The surface this binder covers on its target, a bacterial luciferase-like domain-containing protein, consists of an exposed strand edge and the largely nonpolar helix faces beside it. The 82-residue minibinder pairs its own strand with that edge and rests its helices alongside.

Target sequence: MEQLGKTTRPIGIHSPGFVATTDAEAQETLWPHYQTMFGRLGRERGWLPTTKDRYLEEIHHGSLYVGSPETVAKKIATTMRDLKIQRFDMKYSTGPVPHQALLTCIQLYGEKVIPMVHELLKA

Starting binder: SLFEEALDFFYDQLGTLSIDIGGGLSPKQQTEENYKRLASLAESFKDYVLEEYPDELTEEERKFLEELAESFRRIYEEARAQ

A model of the two together, with the target as the first chain:
């Protein structure tokens, strides 16, 4: 049953991410700011500093949505299909990313990622 | 500095970019709504900082703040024009 006949909020998730023209550019732009965030959280928790390998593992197999518009759209669509959710929210501001890189991310997300996710989920 | 702390707060307040396939909005409409929220937030932030701390910003900081709001406004207006 796609319609339950009751008012409910859409079920969705929030996940960190970042979009650039290429996978490499997105990964390189976000890395120092992601690393800084981990440093600020490690006070008494005893956690190890993150490494580039751990970061890449989260991108390729985990919950980081980082890459080109195509890479990110495919990962988002896969997540939404697998979890049967109708809403996905990207937390794109993870520390002091340069303003111009942030604007590019926002534009690529709105102009490419959003339409691609809609198309991918129609199939 | 006060300006750097204000910018950190602003970027934390940008929130998320949303995709909703069940809400009835087309992809273009969703993009416009995302951009509208960001442009409104940036304009309000600029106005607040300039009105509350008019003599505490350098010329470069004032220029950056105005350009920040303009950049989000331009993105929104361009999306609407398409």
């Amino acid at each position: 049953m796609e319609q339950l006949g009751k008012t409910t909020r859409p079920i969705g998730i929030h996940s960190p991410g970042f979009v650039a023209t290429t996978d490499a550019e997105a990964q390189e732009t976000l890395w120092p700011h992601y690393q800084t965030m981990f440093g600020r959280l490690g006070r008494e928790r005893g956690w190890l500093p993150t490494t580039k390998d751990r970061y890449l593992e989260e991108i390729h197999h985990g919950s980081l949505y980082v890459g080109s518009p195509e890479t990110v759209a495919k990962k988002i669509a896969t997540t939404m299909r697998d979890l049967k959710i109708q809403r996905f929210d990207m937390k794109y501001s993870t520390g002091p990313v340069p303003h111009q890189a942030l604007l590019t991310c926002i534009q690529l997300y709105g102009e490419k990622v959003i339409p691609m996710v809609h198309e991918l989920l129609k199939a | 500095s006060l300006f750097e702390e204000a910018l950190d707060f602003f970027y934390d307040q940008l929130g998320t970019l949303s995709i909703d396939i069940g809400g009835g909005l087309s992809p273009k409409q969703q993009t416009e709504e995302n951009y509208k929220r960001l442009a409104s937030l940036a304009e309000s932030f600029k106005d607040y900082v300039l009105e509350e701390y008019p003599d505490e910003l350098t010329e470069e900081e004032r220029k950056f703040l105005e350009e920040l709001a303009e950049s989000f406004r331009r993105i929104y207006e361009e999306a609407r024009a398409q």

All structures and effects here come from comparing computed models, not from measurement. Each variant is judged against the working design, the best so far, and every replacement is in the binder.

How is binding affected by L17→K with L68→I?

Result: It isn't, really, in the prediction. On the binder's strand, K17 keeps leucine's contacts with target Y92, I106 and Y109, probably through the nonpolar stem of lysine. In the third helix, I68 still meets target H99.

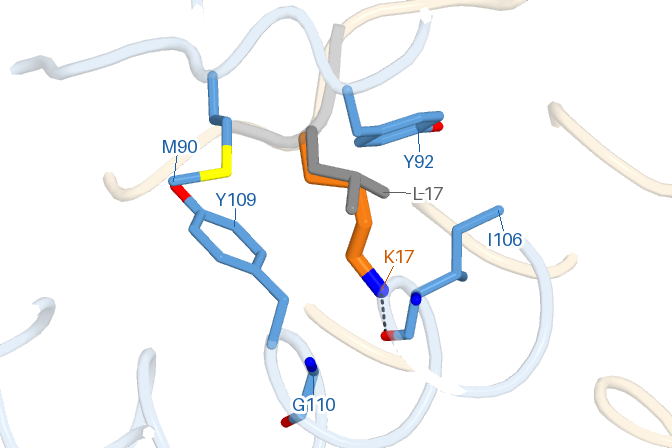
L17→K beside target M90, Y92, I106 and Y109, with the old side chain gray, the new one orange and target residues blue. In every panel, a dashed line is a polar contact in that particular model; the text counts only contacts that most of the models share.

In which direction do G15→D, D20→N, I21→T and L38→F push binding?

Result: Sharply downward, as modelled. Just past the strand, I21 lies against target M80 and L121, and the smaller, polar threonine loses both. This may outweigh the new contacts of D15 with target K91 and F38 with target Y92.

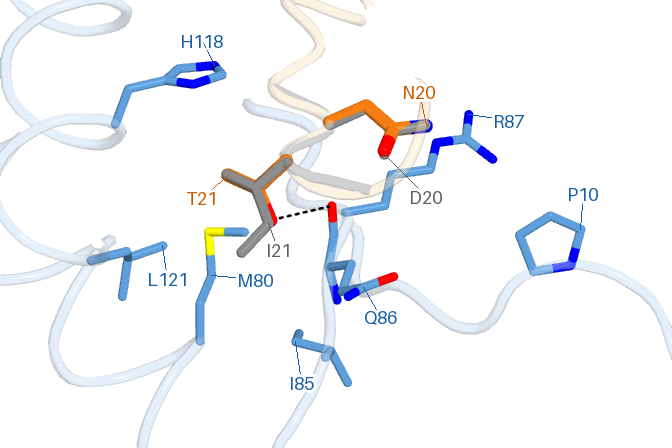
I21→T and D20→N near target M80, Q86, R87 and L121.

What consequence do L17→M and L25→A have for binding?

Result: None is predicted. Methionine, flexible and nonpolar, preserves the contacts of L17, while loop position 25 only grazes target H118 with either side chain.

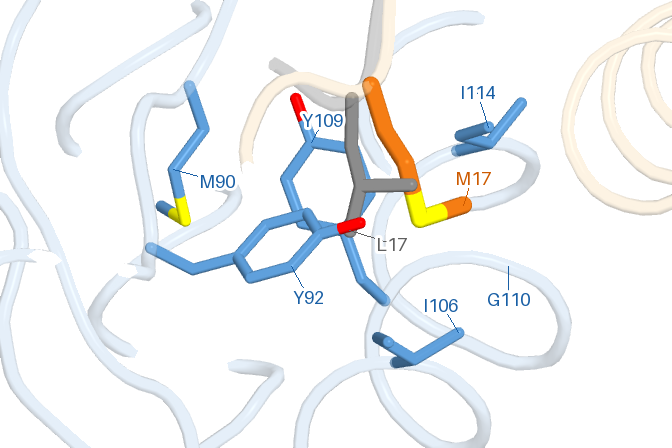
L17→M among target Y92, I106 and Y109.

How does L17→K with Y35→F look for binding?

Result: Poor; predicted binding deteriorates. Without its hydroxyl, second-helix residue 35 loses hydrogen bonds to the backbone of target I106 and Q107. K17 also loses contact with target I106 this time, so the cost may lie in the combination.

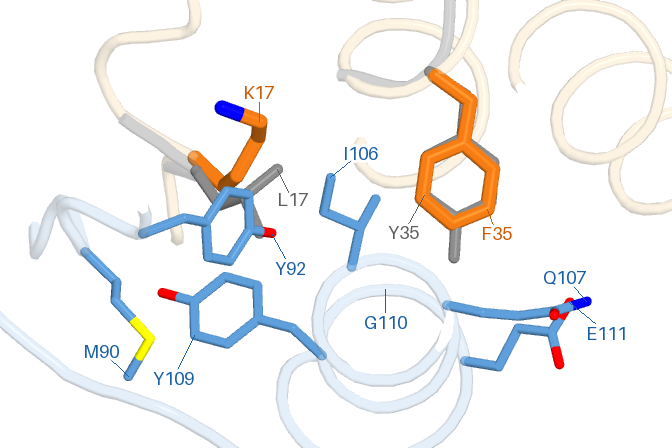
L17→K and Y35→F near target Y92, I106, Q107 and Y109.

Do L14→I, L17→F, S18→A and F72→I improve, impair or maintain binding?

Result: They are expected to impair it. A18 cannot make serine's hydrogen bonds to target R87 and D89. In the third helix, I72 largely gives up the ring's packing against target H99, L103 and I106. Either loss could matter.

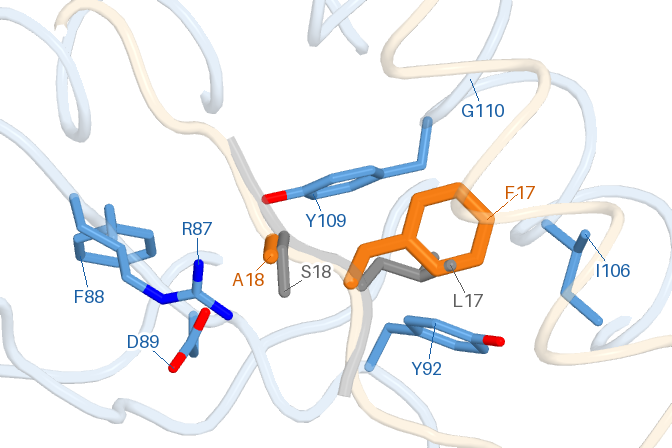
L17→F and S18→A beside target R87, D89, Y92 and Y109.

How is binding affected by I19→H with P27→T?

Result: Very negatively, in the model. I19 reaches from the strand into a nonpolar pocket of target I76, Y109, I114 and V117. The more polar histidine retains only I114 of these, suggesting a poor fit. In the second helix, T27 loses target P115.

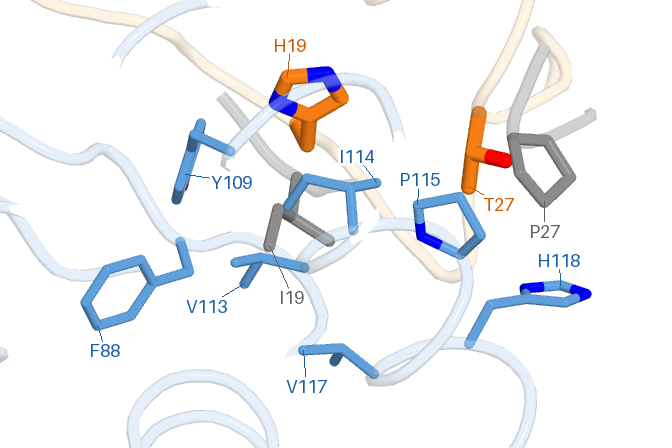
I19→H and P27→T near target Y109, I114, P115 and V117.

In which direction do P27→Q and E78→L push binding?

Result: Downward, by prediction. Q27 touches target P115 and H118 as proline does, and third-helix residue 78 has little contact to lose. The contacts do not readily explain the decline.

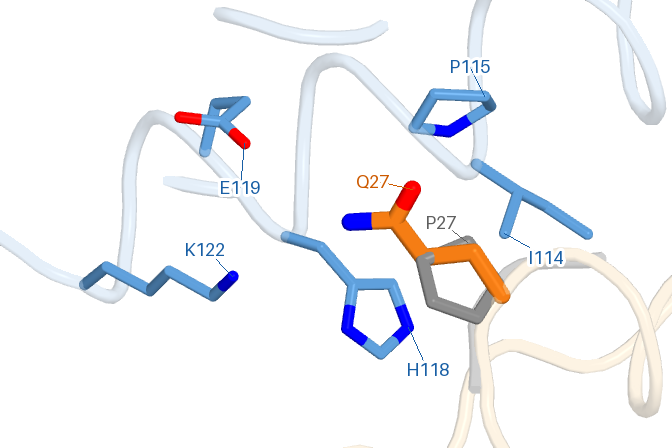
P27→Q beside target P115 and H118.

What consequence do Y11→M, L17→W, I19→Y and N34→Y have?

Result: Computed binding becomes much weaker. W17 loses leucine's packing and its backbone pairing with target M90, while Y19 trades target I76 and Y109 for M80 and H118. Two bulky rings may be more than the strand can seat.

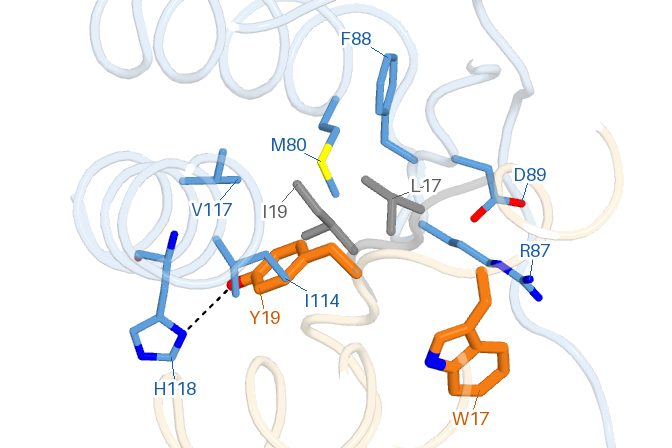
I19→Y and L17→W near target M80, F88, D89 and H118.

How do T16→V, L17→I, I19→R and E78→R look for binding?

Result: Very poor; modelled binding falls steeply. Binder residues 16 and 17 leave the target, and backbone pairing with target F88 and Q86 disappears. Arginine's charge plausibly keeps residue 19 out of the pocket, and a salt bridge from R78 to target E111 does not compensate.

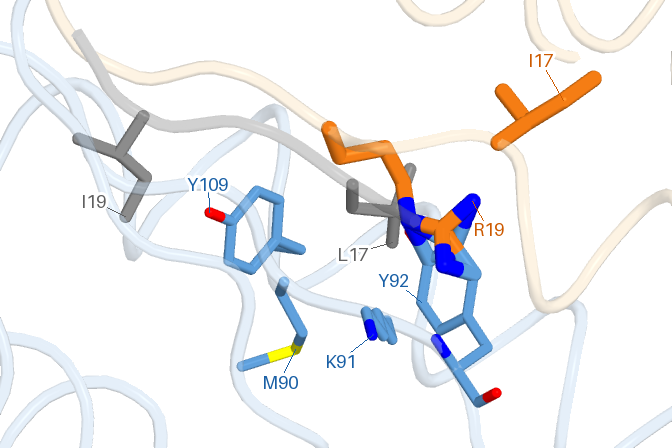
I19→R and L17→I near target Y92 and Y109, with the old binder laid onto the new pose.

Does D20→Y with L38→I improve, impair or maintain binding?

Result: The prediction is that it improves it. Where aspartate hardly reaches the target, the strand's new tyrosine lies against target P10 and R87, and its backbone bonds to H118. In the second helix, I38 adds target Y92 to its contact with I106. Either could help, and both enter the working design.

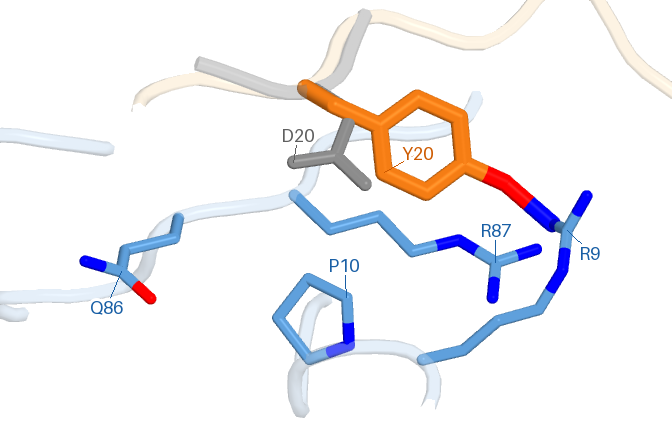
D20→Y beside target P10, Q86 and R87.

How is binding affected by S18→K with L68→W?

Result: Hardly at all, as computed. K18 replaces a hydrogen bond to target D89 with a salt bridge but approaches the positive target R87, so attraction and repulsion may cancel. W68, though larger, still meets only target H99.

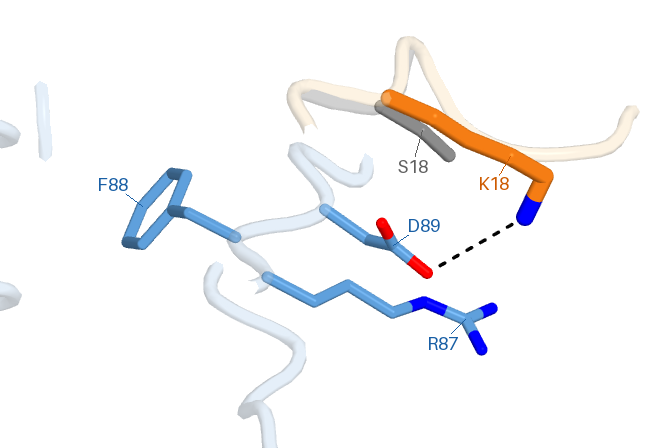
S18→K beside target R87 and D89.

In which direction do I21→L and N34→Q push binding?

Result: Nowhere; the prediction stays put. Leucine keeps the nonpolar contacts with target M80 and L121, and second-helix residue 34 still only brushes target I114.

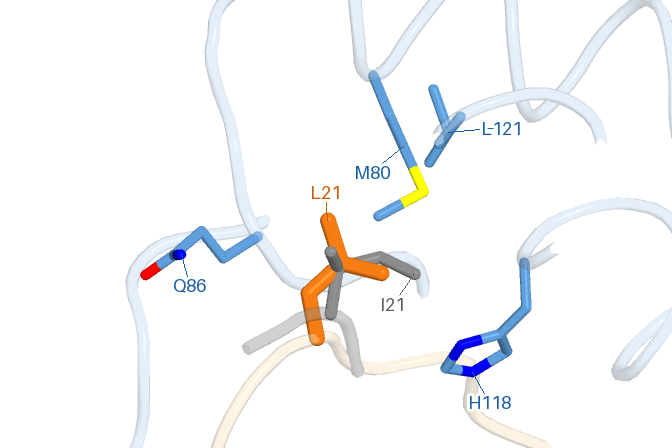
I21→L among target M80, Q86, H118 and L121.

What consequence do Y20→I and F72→N have?

Result: Predicted binding becomes far weaker. I20 still touches target P10 and R87 but loses the backbone bond to H118. Small, polar N72 bonds to target H99 while abandoning L103 and I106, which may be a poor trade.

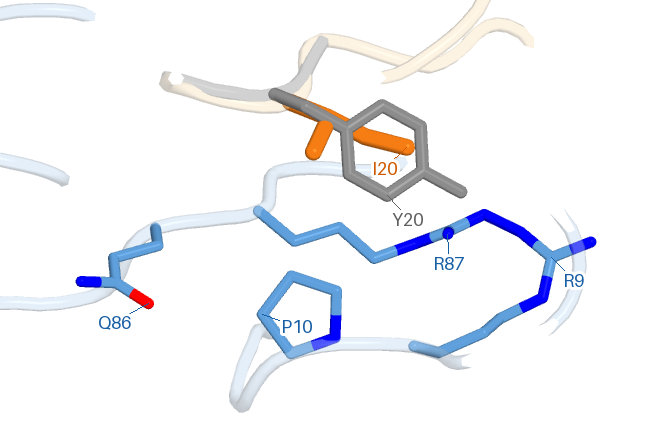
Y20→I beside target P10 and R87.

How do T16→A, Y20→I, P27→M and L68→E look for binding?

Result: Poor, with a large predicted loss. In the loop before the strand, A16 loses target M90, while I20 loses target P10. M27 and E68 keep their predecessors' partners. Both variants with I20 fare badly, though neither isolates it.

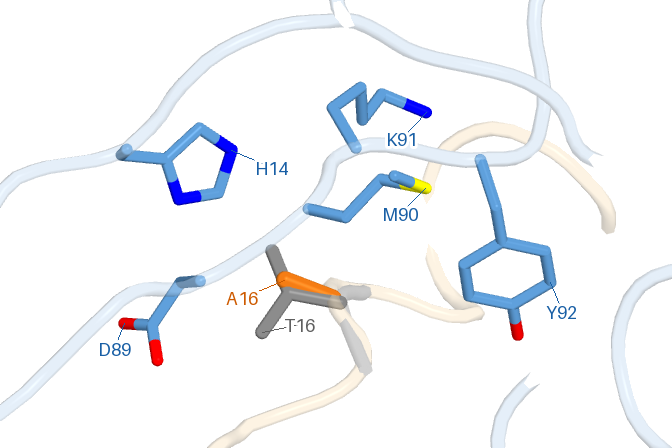
T16→A near target D89, M90 and K91.

Do Y11→H, Q30→E, Y35→F and S71→D improve, impair or maintain binding?

Result: They are expected to improve it. Second-helix E30 and third-helix D71 keep hydrogen bonds to target H118 and H99, respectively, and E30 adds packing against target I114. Carboxylates may be better partners for these histidines. The gain comes although first-helix H11 loses tyrosine's bonds to target S93 and H99, and F35 keeps only packing. All four join the working design, with no single one proven responsible.

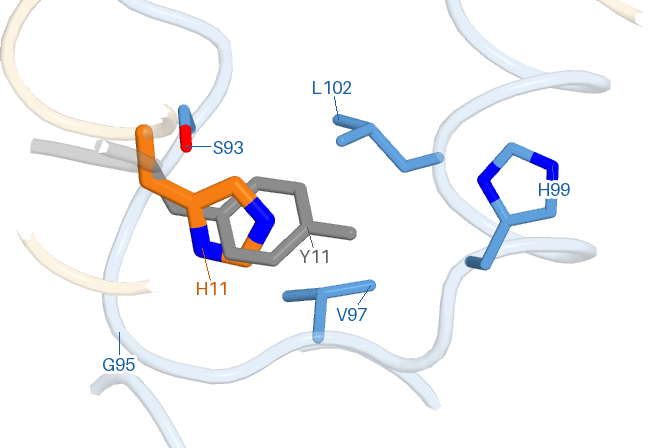
Y11→H near target S93, H99 and L102.

How is binding affected by H11→Q, E30→T, I38→T and E78→K?

Result: Negatively, in the model. T30 loses the bond to target H118, and T38 loses packing against target I106. These losses seem to outweigh the new bonds of Q11 to target S93 and V97, and a salt bridge from K78 to target E111 where like charges had met.

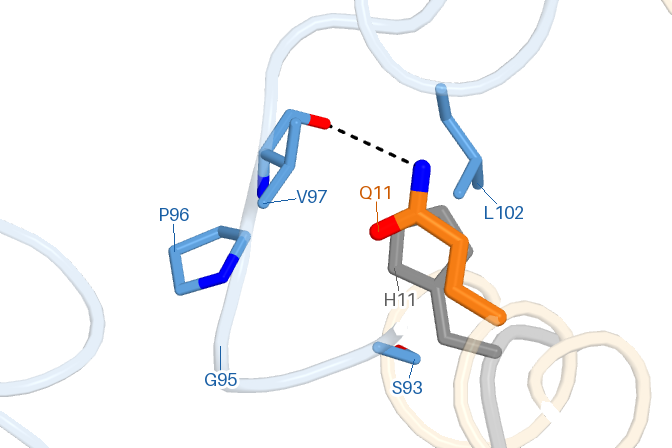
H11→Q near target S93, V97 and L102.

In which direction do L14→S, I19→M, I21→V and F72→H push binding?

Result: Neither way, by prediction. M19 keeps all of isoleucine's pocket contacts and adds target V113, and V21 touches target M80, H118 and L121. This may offset the packing that S14 loses with target Y92, and H72 with target H99 and I106.

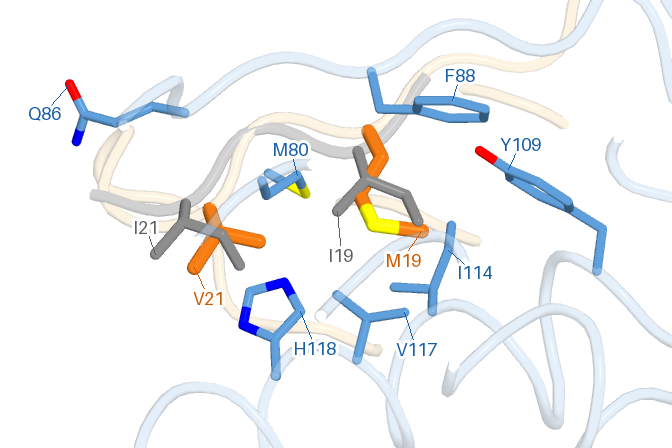
I19→M and I21→V among target M80, Y109, I114 and V117.

What consequence do I21→L and D71→F have?

Result: Modelled binding becomes much weaker. F71 rests against target L103 and Q107 but cannot make aspartate's hydrogen bond to H99. Since L21 keeps its contacts and is tolerated in an earlier variant, position 71 is the likelier cause.

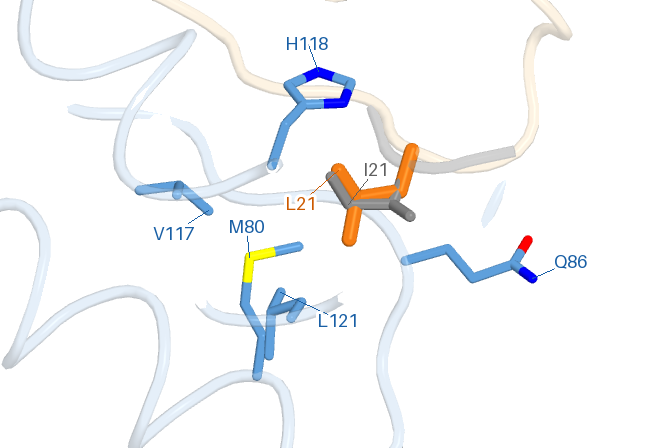
I21→L near target M80, H118 and L121.

How does I19→D with L68→S look for binding?

Result: Poor; computed binding declines. D19 bonds to target Y109 but loses target I76 and I114, and a charge in this nonpolar pocket is probably costly. The short S68 scarcely reaches target H99.

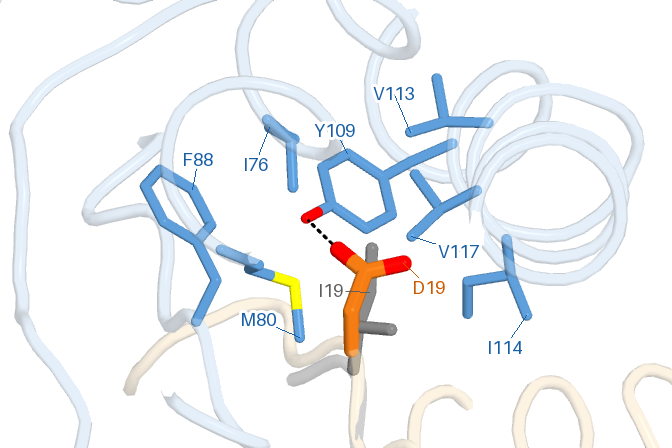
I19→D among target I76, Y109, I114 and V117.

The best design overall carries D20→Y and L38→I, followed by Y11→H, Q30→E, Y35→F and S71→D. It is predicted to bind better than the starting binder, with a confidently modelled interface.

Final binder: SLFEEALDFFHDQLGTLSIYIGGGLSPKQETEENFKRIASLAESFKDYVLEEYPDELTEEERKFLEELAEDFRRIYEEARAQ

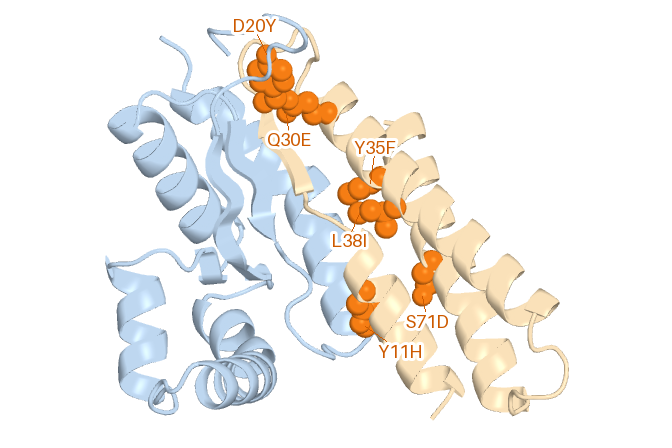
The final complex, with the target pale blue, the binder pale orange and side chains that differ from the start as orange spheres.

Against this target, the predictions favor a binder whose backbone at 17, 19 and 21 pairs with target M90, F88 and Q86. Suitable side chains there are aliphatic: leucine or methionine at 17, isoleucine or methionine at 19, and isoleucine, leucine or valine at 21. Around this core, they favor tyrosine at 20 against target P10, proline at 27 against target P115, and nonpolar residues at 35, 38 and 72 over target I106, although histidine at 72 is tolerated in one combination. Positions 30 and 71 do best as hydrogen-bonding partners for target H118 and H99, both acidic in the best design.

Because the replacements come in groups, these preferences are inferences. They argue against charged or aromatic side chains at 19, small polar ones at 21 and 38, and a bulky nonpolar ring at 71, and against giving up packing or strand pairing to gain a salt bridge.